Antibody Fv variants against the Bacillota RNA-binding protein SAMN04488025_12223

The binder covers a mostly helical face of SAMN04488025_12223, together with an adjoining loop and strand. Residues are numbered sequentially along each chain, not by an antibody scheme.

Target: MSYEKVKEAKSLLIGTKQTKKAIEQGKVQEVVVAQDADQHVISPVISMCRNRGIAVTYVDSMKELGKACGIEVGAATAAILKE

Starting Fv: VH: QVQLQQSGPRLVRPSQTLSLTCAISGDSVTSSSSSWNWIRQSPSRGLEWLGYTLYNDEWFNDYAVSVKSRITVNPDTSRNQFTLQLNSVTPEDTALYYCARVDSEGKIDYWGQGTLVTVSS VL: QSALTQPASVSGSPGQSITISCTGTSSNIGGNNLVSWYQQHPDKAPKVLLYYVSKRASGVSSRFSGSKSGNTASLTISGLQAEDQADYHCSSLDAKEPFVFGGGTKLTVL

A model of the two together, with the target as the first chain:
């Protein structure tokens, strides 16, 4: 599980709505997804990434992903933006 | 109780389009807690996921790599149904076809009754 | 060819424990915990037993348990009973599609 990519990211978007919008805008290099999230929240993000060739990394916990993003709540997705 | 009722032809000729319908009761095709899937089963390939349709603020689709060029899965919100269209079938598409619901935890928890589709001349 | 490899058949006697393996790659079983197991009796649709590697679906006996290590997931059935005679299928999230399945394992209870 690769929380380090999130911690080291220079430009990050947190949350599924912002991630979907950024994917549509072509701004996303990679998405990190928490596996314990509601599958119907994360499935659209994963499908959008798959259809556009965007890499997806799976982590085990929304709580730990939120912590890696520097927020006090859990996160289902985090988008690592292109430079 | 969620129930999935399949309908469609059981015999299809090679090069034609296989079309199946799945009627949903006890849930909605627009439910944000469910996705609507087609899965087939054959002796030679076992279970094989084919594709889904899913509503979450907008419609999303995804399809298995092996059939992506030939498949469409569409919702019908007015009838609370979803359909499978598989174009240009060959005898290798002969299988038992299921529609199925995937819940919010990723379980395939409800299955239709199954439709055995034979593709032959 | 199935994306995940299962033994074609396994057998056991009533009361024994058996284990069914499911081997994939780093793009599926090795890369995530979205691994499930399904039981299928003859002429019936599959029924979910386990999800997220080891969680039991509602109503599933504690005799069914799951684990994974590396690229291999395992289903263990303890206290084998005649009604456990069925086909068993594993599935996993894959990098290229939401579900890939094993070829299935026929369990015979002798």

At the start, the heavy chain lies along the target helix that carries Gln39, His40, Pro44, Ser47 and Arg50. The light chain meets the same helix and reaches target Gln35 in the loop and Tyr58 in the strand. All structures and outcomes here are computed, and none has been confirmed by experiment.

1. Heavy-chain S104T changes a CDR-H3 serine whose backbone hydrogen-bonds to that of target Gln39. The design ranks worse than the start. Threonine keeps the bond and rests against target Asp38, but heavy-chain Ser33, Asn56 and Val102 lose their hydrogen bonds to target His40. The branched side chain may shift how the loops sit.

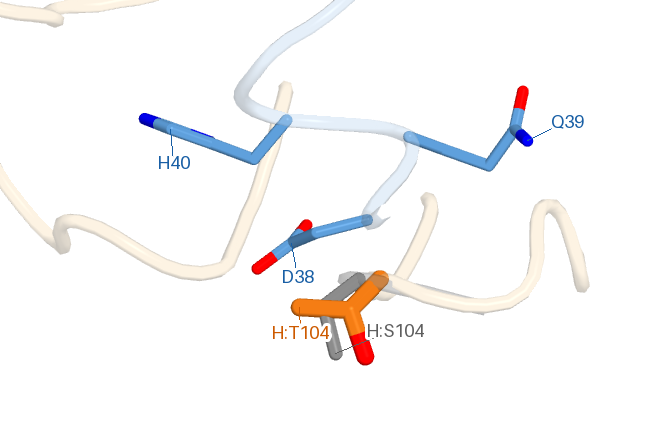
Heavy-chain S104T beside target Asp38, Gln39 and His40, with the old side chain gray, the new one orange and the target residues blue. These views use one predicted model apiece and draw its polar contacts as dashes; the text follows the consensus of the predictions, so the two can differ.

2. Light-chain P98E replaces a CDR-L3 proline that grazes target Arg50. It comes out far behind the start in the prediction. The model cannot place this Fv reliably, so its contacts are unknown. Proline may hold a loop shape that matters more than an extra negative charge near the arginine.

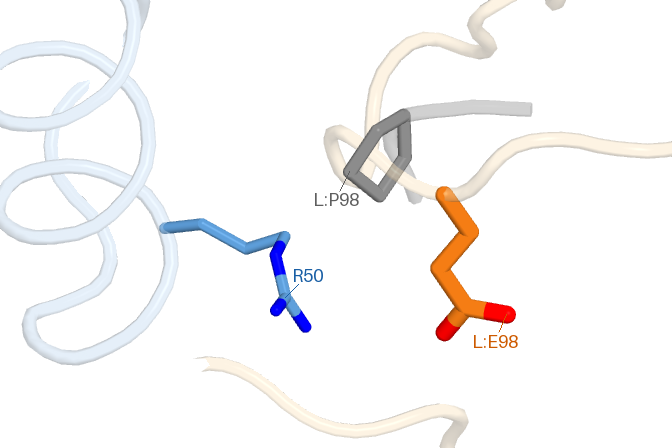
Light-chain P98E with target Arg50.

3. Heavy-chain L54S/S104A alters the CDR-H2 leucine lying against target His40 and Pro44, along with the serine bonded to target Gln39. The modelled interaction gets much weaker than at the start, and no dependable binding arrangement emerges. Losing leucine's nonpolar surface is a plausible cause, though the mutations are not separated.

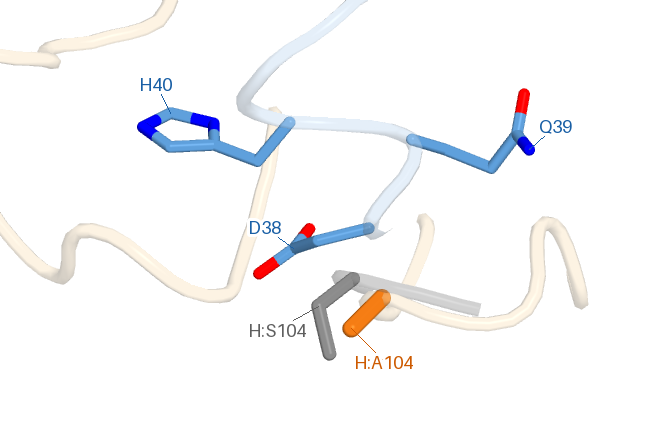
Heavy-chain S104A near target Asp38, Gln39 and His40.

4. Heavy-chain E105S and light-chain D94F replace acidic residues in marginal contact with target Gln39 and Arg50, respectively. The pair ranks better and becomes the best design so far. Ser105 remains marginal, and Phe94 has no consistent partner. Elsewhere, heavy-chain Ser32 and Tyr63 gain backbone hydrogen bonds to target His40 and Arg50, while other His40 bonds and the contact between light-chain Asn32 and target Tyr58 lapse. The benefit looks indirect and cannot be assigned to either mutation.

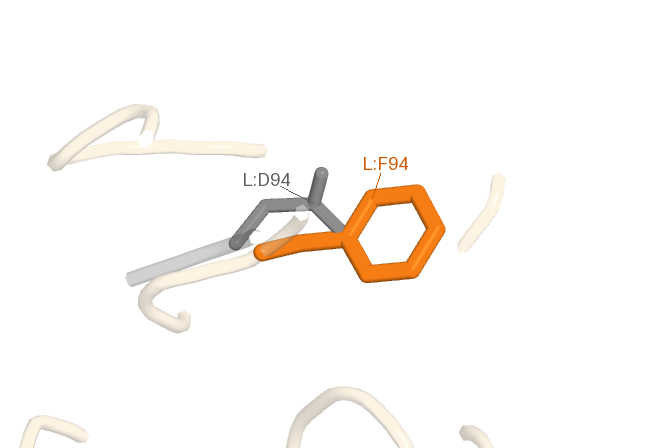
Light-chain D94F, with no target residue close enough to draw.

5. Heavy-chain S104G removes the side chain from the residue bonded to target Gln39. The ranking hardly moves against the best design so far, and serine stays. Glycine makes the same backbone bond, which suggests that the hydroxyl is dispensable.

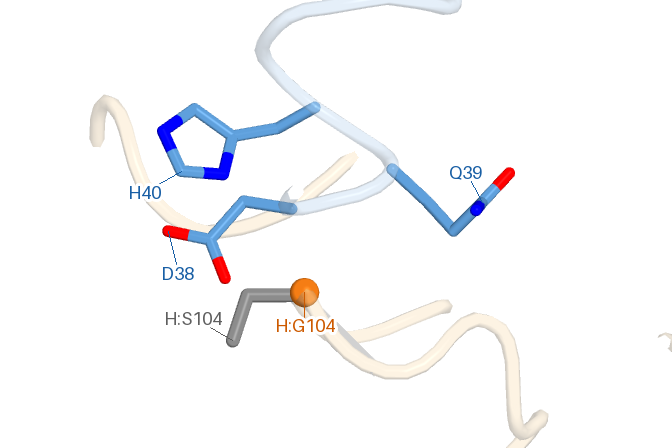
Heavy-chain S104G with target Asp38, Gln39 and His40.

6. Light-chain L93Y enlarges a CDR-L3 leucine that only brushes target Tyr58. By the model, this design is far less likely to bind, and its position on the target is uncertain. There may be too little room for a rigid aromatic ring.

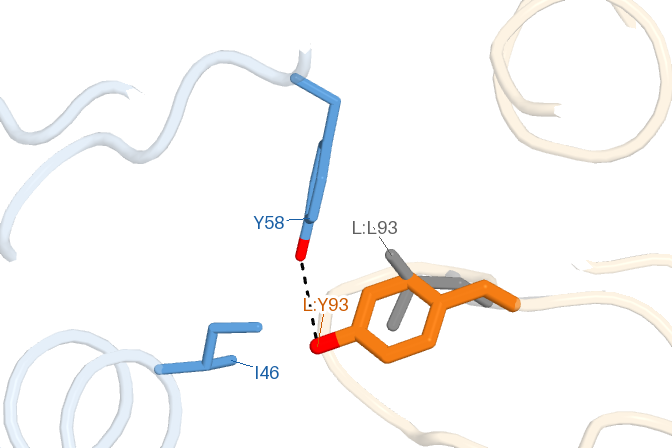
Light-chain L93Y beside target Ile46 and Tyr58.

7. Light-chain N32I changes a CDR-L1 asparagine in faint contact with target Gln35. It comes out ahead in the prediction and is carried forward. Isoleucine settles against target Tyr58, and light-chain Leu34 gains contact with target Gln39. A nonpolar side chain probably suits the tyrosine ring better than an amide does.

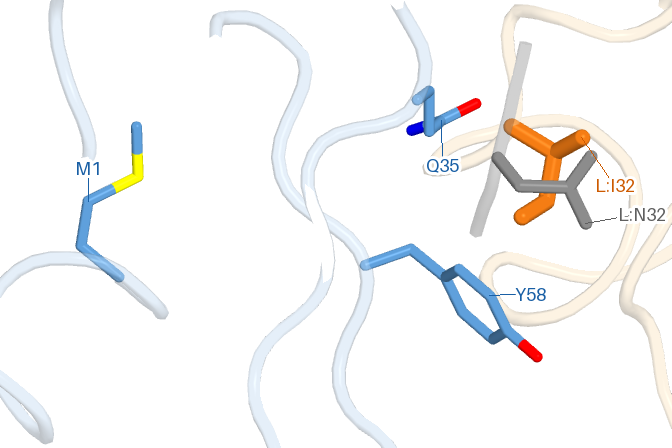
Light-chain N32I with target Met1, Gln35 and Tyr58.

8. Heavy-chain L54S is paired with light-chain G31H. The leucine contacts target His40, and the glycine backbone bonds to target Gln35. The design ranks far worse than the best so far. His31 preserves the backbone bond, but Ser54 makes no lasting contact, and neighbouring heavy-chain contacts with target Ser47 and Met48 disappear. As in design 3, suspicion falls on the missing leucine, again without an isolated test.

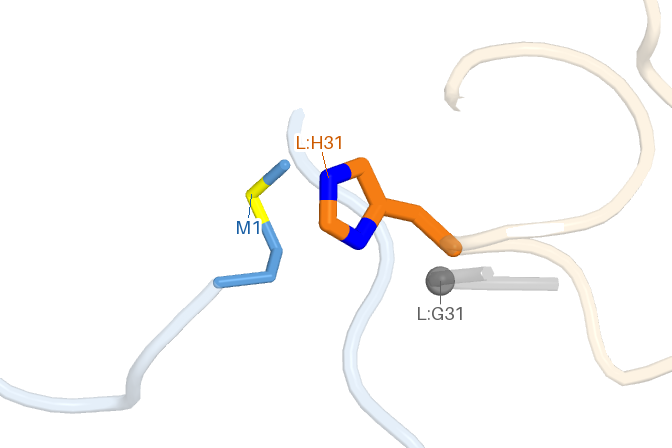
Light-chain G31H near target Met1.

9. Heavy-chain S34A changes a CDR-H1 serine with no regular target contact. The modelled interaction gets stronger, making this the best design so far. Alanine only skims target His40, but the backbones of heavy-chain Ser31 and Tyr55 now bond to that histidine, and heavy-chain Asn56 trades its hydrogen bond there for packing. Alanine may help the loops settle around the ring.

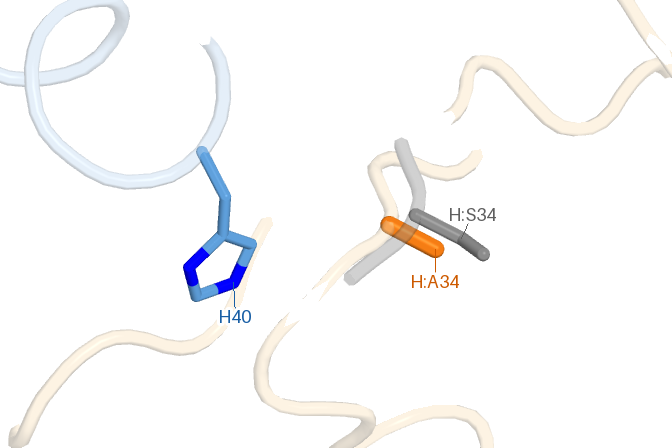
Heavy-chain S34A beside target His40.

10. Heavy-chain N56Y/F60D changes the asparagine against target His40 and the phenylalanine spanning target Lys20, Pro44 and Met48. The combination is expected to hurt greatly. Tyr56 contacts target His40 and Val41, Asp60 retains only Pro44, and the hydrogen bonds around His40 rearrange. A carboxylate probably covers this largely nonpolar patch poorly, although the bulky tyrosine may share the blame.

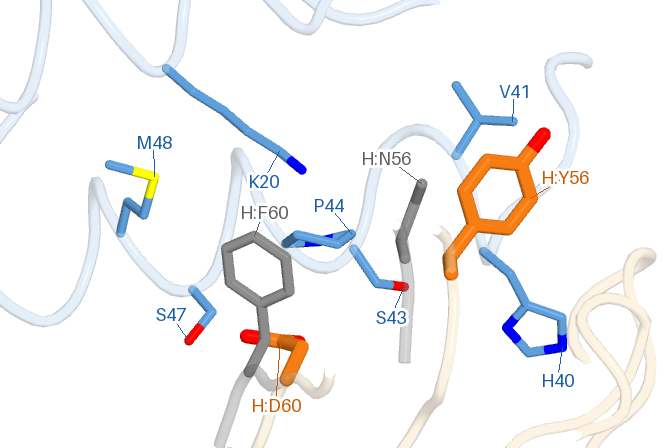
Heavy-chain N56Y/F60D with target residues including Lys20, His40, Pro44 and Met48.

11. Heavy-chain S32T adds a methyl group to a residue whose backbone bonds to target His40. The prediction is essentially unchanged, so serine is retained. The bond survives, as is reasonable for a main-chain contact, and a new hydrogen bond from heavy-chain Ser104 to target Asp38 brings no evident advantage.

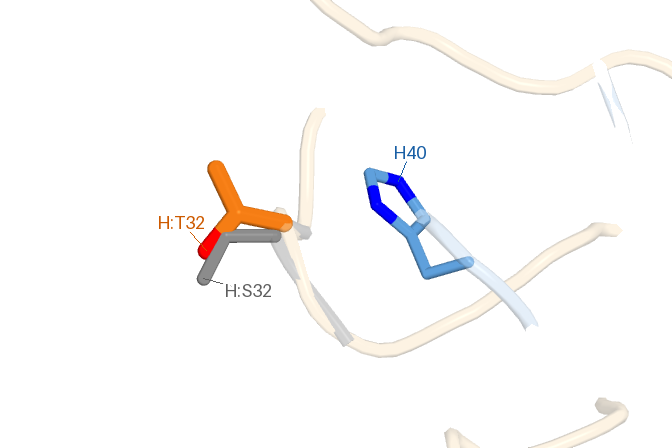
Heavy-chain S32T near target His40.

12. Light-chain Y52N shortens a CDR-L2 tyrosine at the fringe of target Gln35, Asp36 and Asp60. It ranks about level with the best design so far and is not kept. Asparagine has no stable contact, suggesting that the ring contributes little.

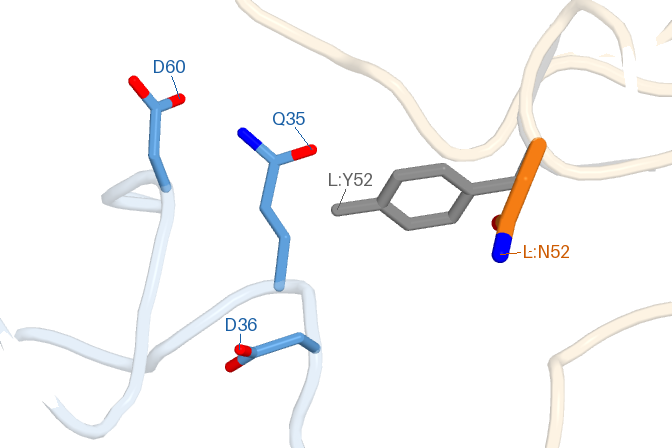
Light-chain Y52N with target Gln35, Asp36 and Asp60.

13. Light-chain G31S/P98Q replaces the glycine bonded to target Gln35 and the proline that now rests on target Arg50. This design falls behind in the prediction. Both contacts persist, and Gln98 adds a hydrogen bond to target Ser47, so the contacts do not explain the result. Either mutation could disturb a loop's preferred shape.

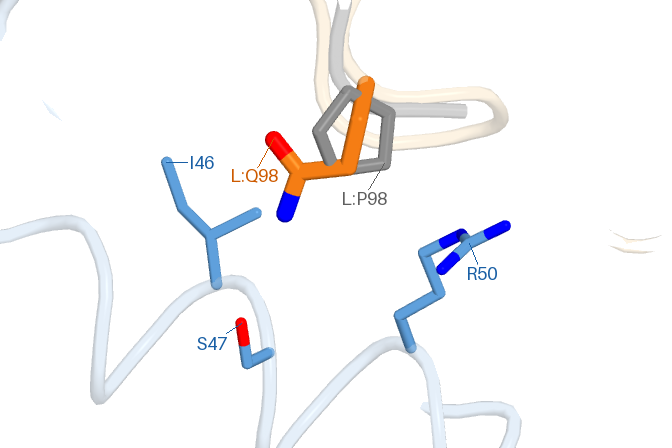
Light-chain P98Q beside target Ile46, Ser47 and Arg50.

14. Heavy-chain S105K and light-chain L93Q change residues that lightly touch target Gln39, with the leucine also near target Tyr58. By the model, binding is about as likely as before, and neither is adopted. Both new side chains stay at the margin of Gln39. Flexible glutamine may fit where the tyrosine of design 6 does not.

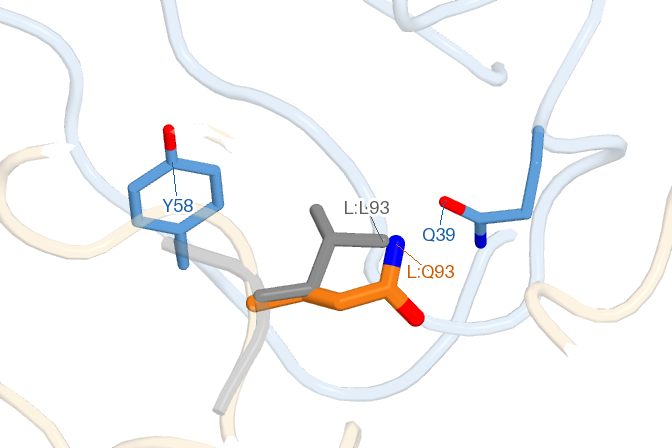
Light-chain L93Q with target Gln39 and Tyr58.

15. Heavy-chain L54Y puts an aromatic ring in place of the leucine against target His40 and Pro44. The modelled interaction becomes far weaker. Tyrosine keeps His40 but loses Pro44, and heavy-chain Ser35 replaces Ser31 and Ser32 in bonding to the histidine. The larger ring seems to disrupt a close fit.

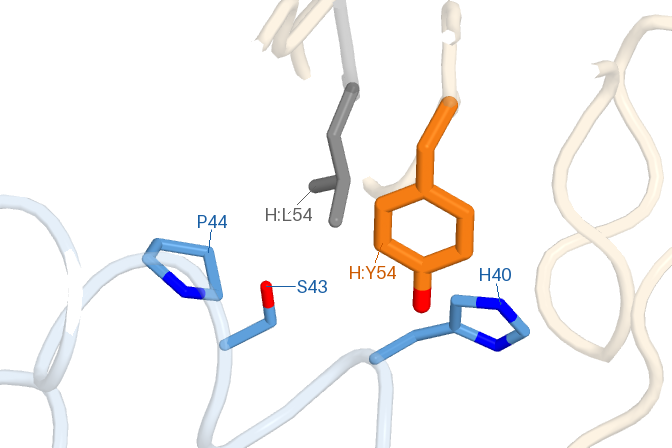
Heavy-chain L54Y near target His40, Ser43 and Pro44.

16. Light-chain I32F enlarges the isoleucine lying on target Tyr58. It ranks worse than the best design so far. Phenylalanine reaches both Tyr58 and target Gln35, but light-chain Gly31 loses its bond to Gln35, and heavy-chain Tyr52 and Asp62 lose theirs to target Ser47. Although other contacts form, the extra bulk may displace the Fv.

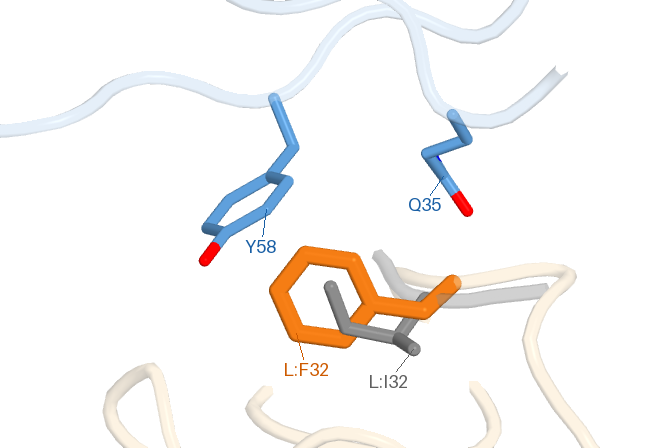
Light-chain I32F beside target Gln35 and Tyr58.

17. Heavy-chain S104M lengthens the serine paired with the backbone of target Gln39. The mutation is expected to hurt. Methionine keeps that bond and leans on target Asp38, as threonine does in design 1. No lost contact explains the decline, but added nonpolar bulk beside a carboxylate may be unfavorable.

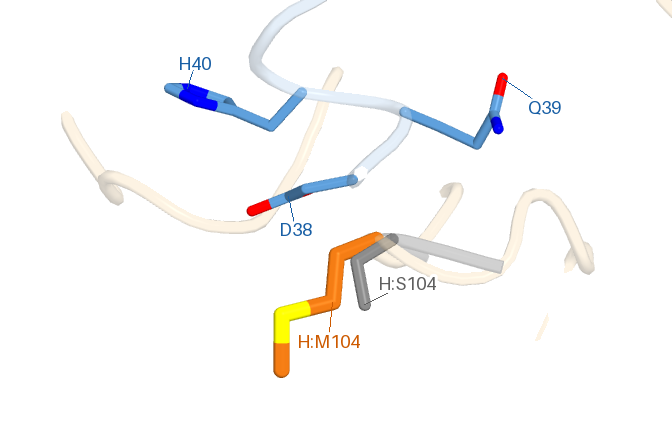
Heavy-chain S104M with target Asp38, Gln39 and His40.

The best design overall is design 9, which carries heavy-chain S34A/E105S and light-chain N32I/D94F. It ranks far better than the start, and its interface is predicted with confidence.

Final Fv: VH: QVQLQQSGPRLVRPSQTLSLTCAISGDSVTSSSASWNWIRQSPSRGLEWLGYTLYNDEWFNDYAVSVKSRITVNPDTSRNQFTLQLNSVTPEDTALYYCARVDSSGKIDYWGQGTLVTVSS VL: QSALTQPASVSGSPGQSITISCTGTSSNIGGINLVSWYQQHPDKAPKVLLYYVSKRASGVSSRFSGSKSGNTASLTISGLQAEDQADYHCSSLFAKEPFVFGGGTKLTVL

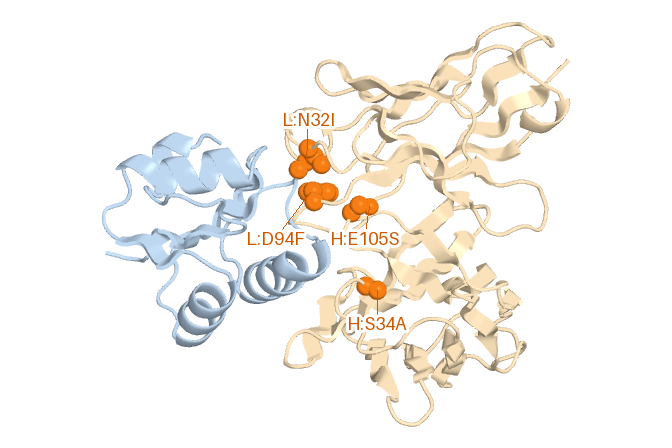
The final complex, with the target pale blue, the binder pale orange and the side chains that differ from the start as orange spheres.

The predictions favor a binder that surrounds target His40 with backbone hydrogen bonds, here from heavy-chain Ser31, Ser32 and Tyr55, with alanine nearby at heavy-chain position 34. Along the helix they favor nonpolar cover, with heavy-chain Leu54 on target His40 and Pro44, and probably heavy-chain Phe60 on target Lys20, Pro44 and Met48. At target Tyr58, isoleucine at light-chain position 32 ranks above both asparagine and phenylalanine.

Polar partners complete the modelled interface, although no design varies them. Heavy-chain Tyr52 and Asp62 bond to target Ser47, and the same aspartate and light-chain Glu97 form salt bridges with target Arg50.

The predictions also favor keeping light-chain Pro98 and a small residue, serine or glycine, at heavy-chain position 104. They disfavor tyrosine at heavy-chain position 54 or light-chain position 93 and, on the evidence of paired mutations only, small polar replacements for heavy-chain Leu54 or Phe60. On this surface, a larger side chain often adds a contact yet ranks worse, so the model's preference appears to be for close fit over reach.